# Editing a nanobody against a Pedobacter YbjN domain-containing protein

The starting design was a 119-residue nanobody, modelled against a helix and neighbouring strands of a YbjN domain-containing protein from Pedobacter sp. BS3.

Target sequence: MFLFGIAGTNGSFQCFADLNEDESQFIFSSICGANTPAEKKRKMLELLNAINYKLFFGNFEMNWEDGEIRFRTSISYKNLNININFIEELIMTNIITMDKSLPSIMERMFGDISIEKAIEHATKEE

Starting nanobody: QVQLQESGGGLVQAGGSLRLSCAASGSISDFFIVGWYRQAPGKLRELVAAIIFDSYALYADSVKGRFTISRDNAKNTVYLQMNSLKAEDTAVYYCNAKRLRSSEVEDYWGQGTQVTVSS

Predicted complex (target, then binder):
């Protein structure tokens, strides 16, 4: 496991990479800097699922126990010729998606923004 | 800005060894990919070796078992140890490094160093 920080346009967040050579798997996760409060967890799941439905790659997920939000991109490359550009794309798609979604996630977490407006903020190109 | 400077190229007999060095003008500890590419005359630039996240080394099939990439973050240097050199290894070798700034990839290239393997 390799952990490092990223300074995005909309905030800073931690990332980790997990390379499992024995299983030919690469997993990249970005971790939101704030955990969802217990009373907001269901409301946050609505937003995360709505964002996920519009994405081509990767998914947001939330740990039910502590409210931690992650965005995960992953690939199984067994029996494939994988190159650097492919690894870079998995990393960049992940980081860009987390950074673009942060304002909506934070507003849903700490404010009273409607699901419709939160989705609009998270999926609109700025 | 970071500048990359390759060294260690030259003329070598087939079966011989060379060690390429890539010195960075600044810290490379936050570069998530560092690597070596090569370009022979009339061919496209191709990946030779790369290190991802300080630990995972990736090699082109044509060099596996003969070449070894390493990085020394304290010296801001990336190395390519080339053993059992063959004529088809003749090319200009380029150092490459990538890092993330403000959700963008900063992509740095060296000027290249010539490796010529004679029979």
């Amino acid at each position: 496991m390799f952990l490092f920080g990223i300074a995005g346009t909309n905030g800073s967040f931690q990332c980790f990479a997990d390379l499992n050579e024995d299983e030919s798997q690469f997993i990249f996760s970005s971790i939101c800097g704030a955990n969802t409060p217990a009373e907001k967890k269901r409301k946050m799941l609505e937003l995360l699922n709505a964002i996920n439905y519009k994405l081509f790659f990767g998914n947001f997920e939330m740990n039910w126990e502590d409210g931690e939000i992650r965005f995960r991109t992953s690939i199984s490359y067994k029996n494939l010729n994988i190159n650097i550009n492919f690894i870079e794309e998995l990393i960049m798609t992940n980081i860009i998606t987390m950074d673009k979604s942060l304002p909506s996630i934070m507003e849903r977490m700490f404010g009273d923004i409607s699901i419709e407006k939160a989705i609009e903020h998270a999926t609109k190109e700025e | 800005q970071v500048q990359l400077q390759e060294s260690g190229g030259g003329l070598v007999q087939a079966g011989g060894s060379l060690r390429l060095s890539c010195a960075a003008s600044g810290s490379i500890s936050d570069f998530f990919i560092v690597g070596w590419y090569r370009q022979a005359p009339g061919k496209l630039r191709e990946l030779v070796a790369a290190i991802i996240f300080d630990s995972y080394a990736l090699y082109a099939d044509s060099v596996k078992g003969r070449f070894t990439i390493s990085r020394d973050n304290a010296k801001n240097t990336v190395y390519l140890q080339m053993n059992s050199l063959k004529a088809e290894d003749t090319a200009v070798y380029y150092c490459n490094a990538k890092r993330l700034r403000s959700s963008e990839v900063e992509d740095y290239w060296g000027q290249g160093t010539q490796v010529t393997v004679s029979s």

All structures and binding effects here came from computation, not measurement. Numbering runs sequentially along each chain rather than by an antibody scheme.

Binder residues I33, L47, A50, I52 and L58 gathered around target I84, while binder F32 lay against target I91. In CDR2, F53 met a hydrophobic target patch of F2, F4, A17, F26, F28 and I91. In CDR3, K98 formed a salt bridge with target E88, and L100 rested on target I6, M92 and I95.

## Round 1: S102G and E104A

The S102G, E104A variant had a predicted affinity similar to that of the starting design, which was retained. Binder position 102 only grazed the target around A7, before and after, and position 104 only grazed target M92. Neither side chain appeared to have much to lose by shrinking.

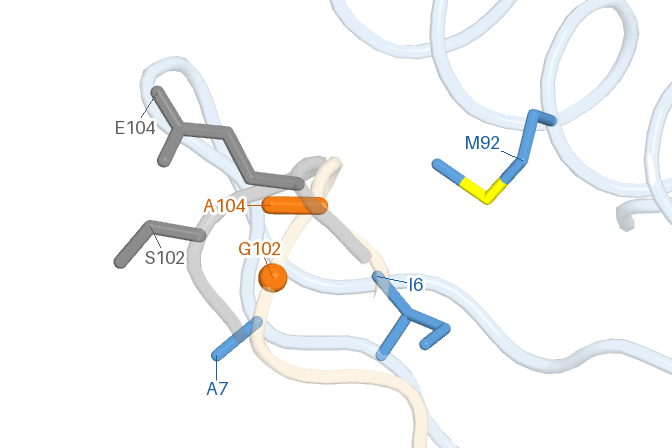
S102G and E104A near target I6, A7 and M92, with old side chains gray, new ones orange and target residues blue. These views use one predicted model apiece and draw its polar contacts as dashes; the text counts only contacts that most of the models share.

## Round 2: K98A

Set against K98A, the starting design remained the better predicted binder. Alanine removed both the positive charge that paired with target E88 and the long chain that lay against it. That loss was a plausible cause, although the variant could not be placed reliably on the target.

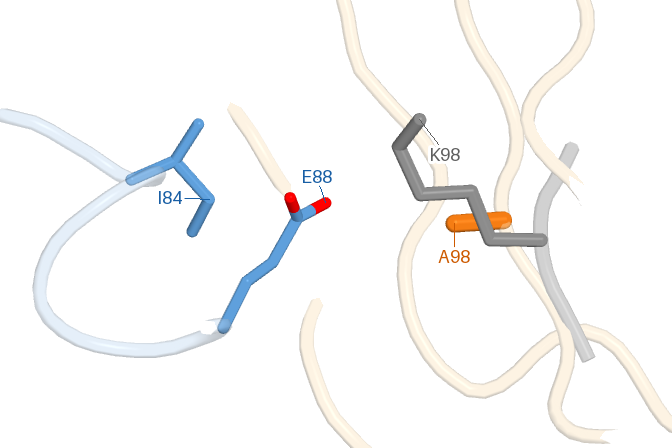
K98A with target I84 and E88.

## Round 3: L100F and V105R

Following L100F and V105R, the nanobody was predicted to bind more strongly, and this became the best design so far. Binder F100 kept leucine's contacts with target I6, M92 and I95 and also reached I96. Binder R105 still lay against target M92, but replaced valine's nonpolar contact at target E88 with salt bridges to E88 and E89.

A larger ring suited the hydrophobic surface, and a positive charge suited the glutamates. However, the edits came together and the pose shifted, so neither could take sole credit.

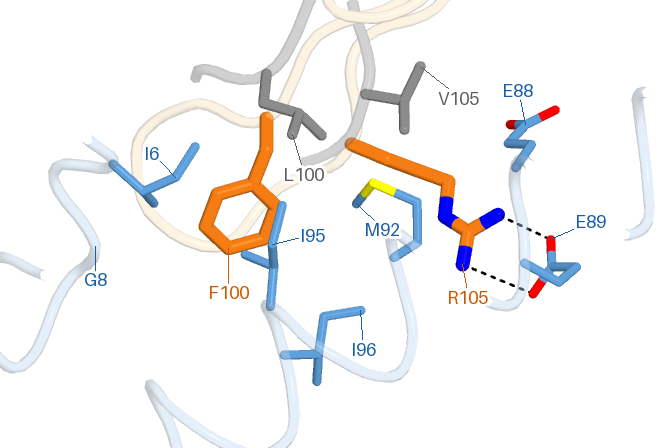
L100F and V105R among target I6, E88, E89, M92, I95 and I96.

## Round 4: S103K

The S103K edit seemed to do nothing for predicted binding and was set aside. Serine's hydrogen bonds to target T9 and D99 gave way to packing against T9 and a salt bridge with target E126, perhaps an even exchange.

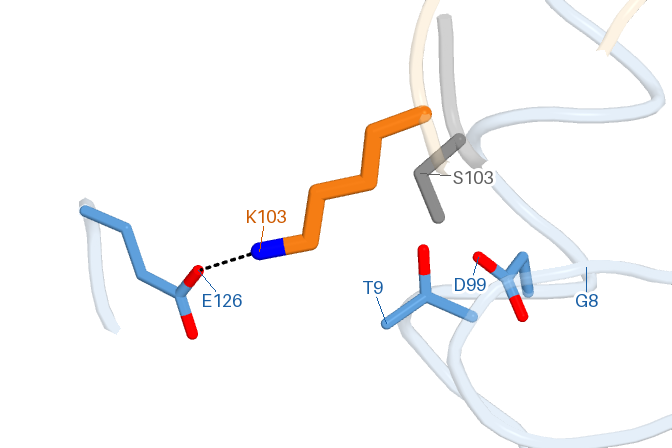
S103K with target G8, T9, D99 and E126.

## Round 5: K98T and S102A

For the K98T, S102A variant, computed affinity declined, and both edits were dropped. Threonine scarcely reached target E88 and could not form the salt bridge, while alanine gave up only faint contacts with target A7 and T9. Binder R105 also lost target E89 and M92. Together with K98A, this pointed to the missing lysine as the likelier cause.

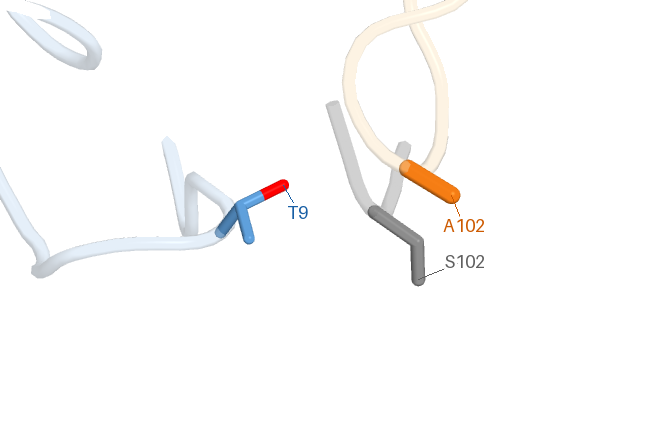
S102A beside target T9.

## Round 6: I52Y and S103T

The I52Y, S103T variant's modelled grip was no tighter or looser than before, so neither edit was kept. Binder Y52 still met target I84 and I87 and added a hydrogen bond to the I84 backbone. Binder T103 rested against target D99 without serine's hydrogen bonds. The pose moved, and gains and losses may have cancelled.

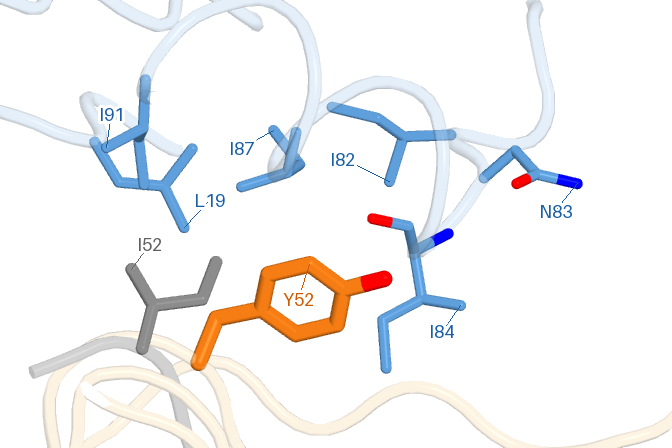
I52Y near target L19, I82, I84, I87 and I91.

## Round 7: D54E and F100L

The D54E, F100L variant had lower predicted affinity than the best design so far and was discarded. Binder E54 reached target F2, which aspartate had no longer touched consistently. Returning to leucine at binder position 100 gave up target I96, and binder R105 lost its bridge to target E89. Reduced hydrophobic coverage was a possible explanation.

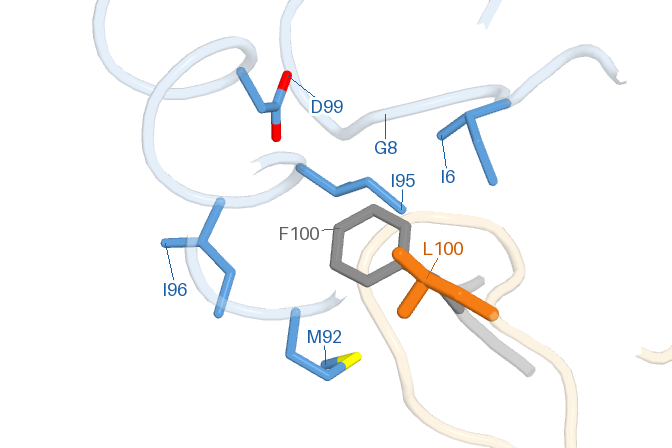
F100L with target I6, M92, I95 and I96.

## Round 8: I33T and F100L

Had I33T and F100L gone ahead, they would have given a weaker predicted binder than the best design so far. Binder T33 kept target I84 but lost E88. Binder L100 lost target I6 and I96 while picking up I91. Both declines involving F100L suggested that the ring mattered, though neither isolated it.

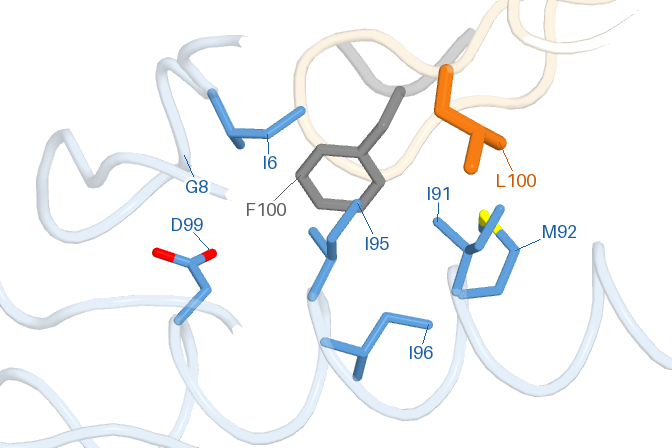
F100L among target I6, I91, M92, I95 and I96.

## Round 9: I33Y and S103Y

Following I33Y and S103Y, the nanobody was expected to bind about as strongly as before, and the pair was left out. Binder Y103 kept a hydrogen bond to target T9, lost the one to D99 and lay across I95 and I96. Binder Y33 retained target I84 but not E88. In the shifted pose, binder L47 and A50 left target I84, possibly offsetting the new packing.

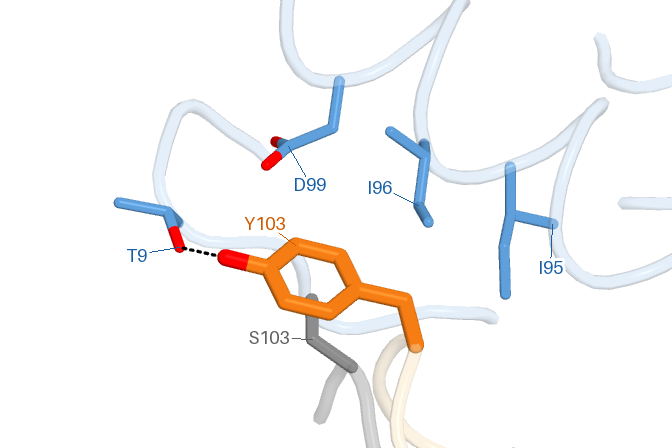
S103Y near target T9, I95, I96 and D99, with the old binder laid onto the new pose.

## Round 10: S102K

S102K appeared to make no difference to computed binding and was not adopted. Where serine had brushed target A7 and T9, lysine hydrogen-bonded to T9 through its own backbone, making no evident use of its charge.

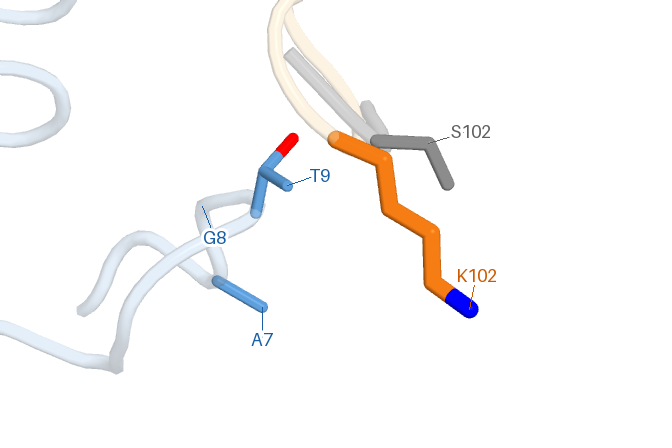
S102K beside target A7, G8 and T9.

## Round 11: F32L and I33L

For the F32L, I33L variant, predicted affinity held steady, and the best design so far stood. Binder position 32 traded target I91 and M92 for F4, while position 33 kept target E88 and lost I84. Both stayed hydrophobic, which may explain the tolerance.

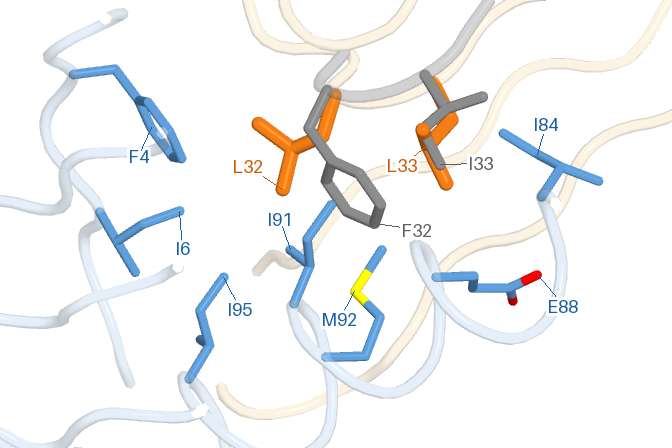
F32L and I33L with target F4, I84, E88, I91 and M92.

## Round 12: I33K and F100S

The I33K, F100S variant's predicted grip was far looser than before, and it was rejected. No reliable pose emerged, so the new contacts were unknown. Lysine put a charge where isoleucine had met target I84 and E88, and serine removed the ring covering target I6, M92, I95 and I96. Either could have disrupted hydrophobic packing.

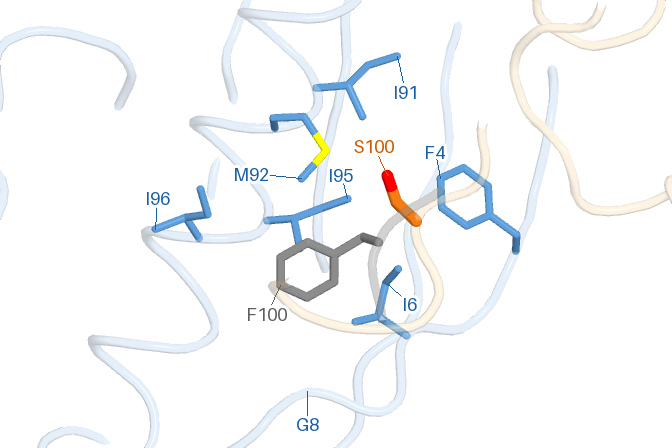
F100S with target F4, I6, I91, M92, I95 and I96.

## Round 13: S103V

The S103V variant had higher predicted affinity than the best design so far and replaced it, carrying L100F and V105R along. Valine gave up hydrogen bonds to target T9 and D99 and packed against D99 instead.

As the nanobody resettled, its F32, F53 and Y56 gained target F2, L19 and E21, respectively, while its F32, I33 and A50 lost target M92, E88 and I84. A compact nonpolar side chain may have allowed a better overall fit. The similarly shaped threonine had brought no gain, but it carried a hydroxyl and came paired with I52Y.

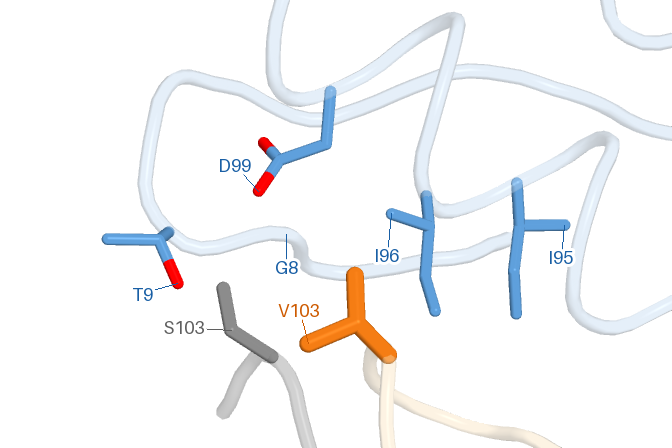
S103V near target T9, I95, I96 and D99.

## Round 14: V34L

Had V34L gone ahead, the best design so far would merely have been matched in predicted binding. Neither valine nor leucine made a consistent target contact from this CDR1 position.

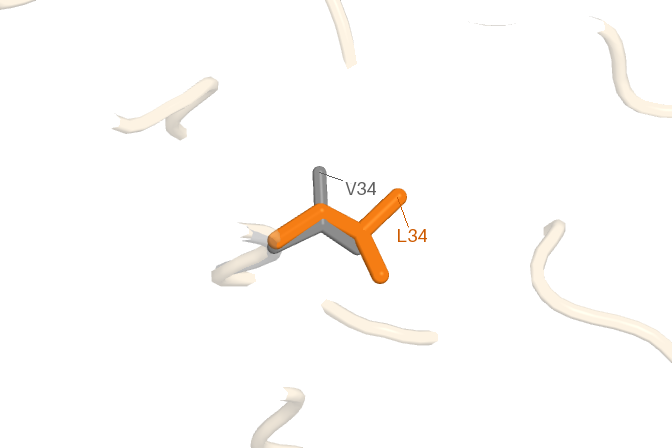
V34L, with no target residue close enough to be drawn.

## Round 15: I52L and R105K

Following I52L and R105K, the nanobody was predicted to bind more strongly, and both edits were carried forward. Binder I52 had packed against target I87, whereas L52 only skimmed target L19, I82 and I87. Binder K105 kept arginine's packing and salt bridge with target E88. These contacts did not explain the gain, and neither edit was tested alone.

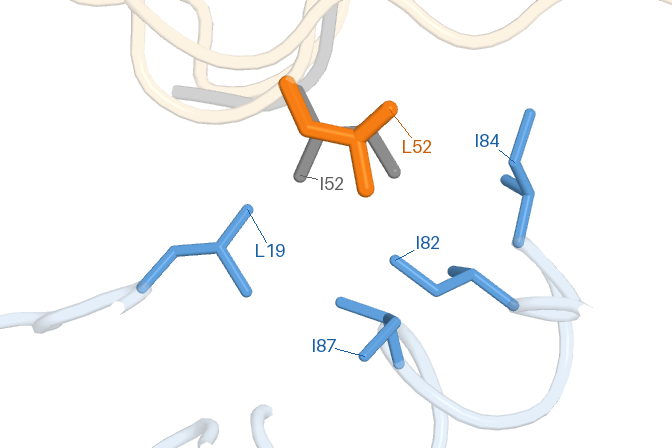
I52L with target L19, I82, I84 and I87.

## Round 16: F32I

F32I seemed neither to help nor to hurt modelled binding and was not kept. Isoleucine retained target F2 and exchanged E88 and I91 for F4, while binder F100 and V103 lost target I95. Binder position 32 again appeared to accept a smaller hydrophobic residue.

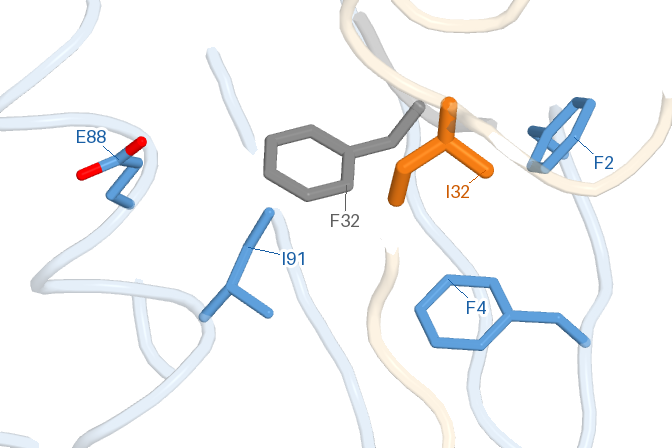
F32I near target F2, F4, E88 and I91.

## Round 17: L52Y and L58Y

For the L52Y, L58Y variant, computed affinity declined, and the pair was dropped. Binder Y52 turned light contacts into packing against target I82, I84 and I87, but Y58 lost leucine's hold on target I84. Tyrosine at 52 had been tolerated in round 6, which cast suspicion on L58Y, although the surrounding design differed.

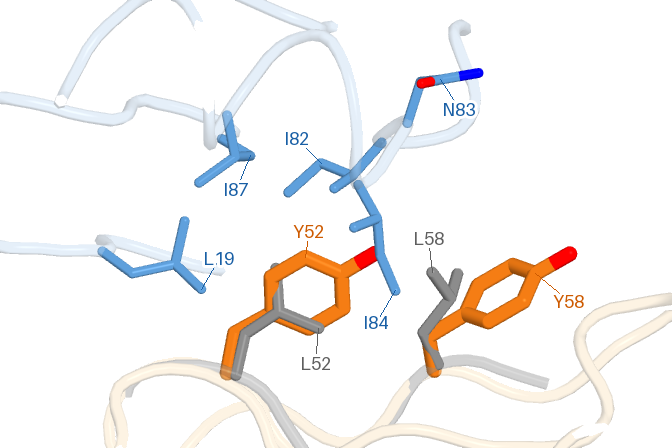
L52Y and L58Y among target L19, I82, I84 and I87.

## The resulting design and what the target wants

The best design overall came from round 15 and carried I52L, L100F, S103V and V105K relative to the start. Its predicted binding was far better than the starting design's, with moderate confidence in the modelled interface.

Final nanobody: QVQLQESGGGLVQAGGSLRLSCAASGSISDFFIVGWYRQAPGKLRELVAAILFDSYALYADSVKGRFTISRDNAKNTVYLQMNSLKAEDTAVYYCNAKRFRSVEKEDYWGQGTQVTVSS

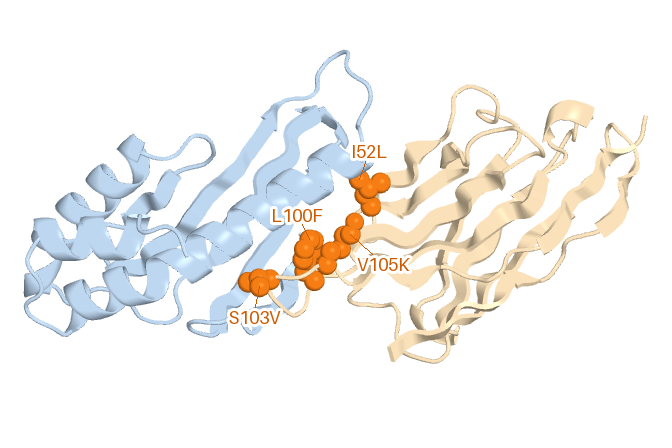
The whole final complex, with the target pale blue, the binder pale orange and side chains that differ from the start as orange spheres.

The predictions favored broad hydrophobic coverage with positive charge beside target E88. In the final model, binder K98 and K105 both paired with that glutamate, F100 covered target I91, M92 and I95, and V103 met target I95 and D99. Binder I33, L47 and L58 surrounded target I84. The binder's aromatic F53 and Y56 covered the area around target L19, though neither was ever varied.

The favored binder therefore had lysine at 98, a positive side chain at 105, an aromatic ring at 100, a compact nonpolar residue at 103 and aliphatic residues at 52 and 58. Positions 32 and 33 accepted other hydrophobic residues, and edits at 34, 102 and 104 offered little. The predictions argued most directly against removing K98 and, from paired edits, against shrinking F100, putting threonine or lysine at 33, or placing tyrosines at both 52 and 58.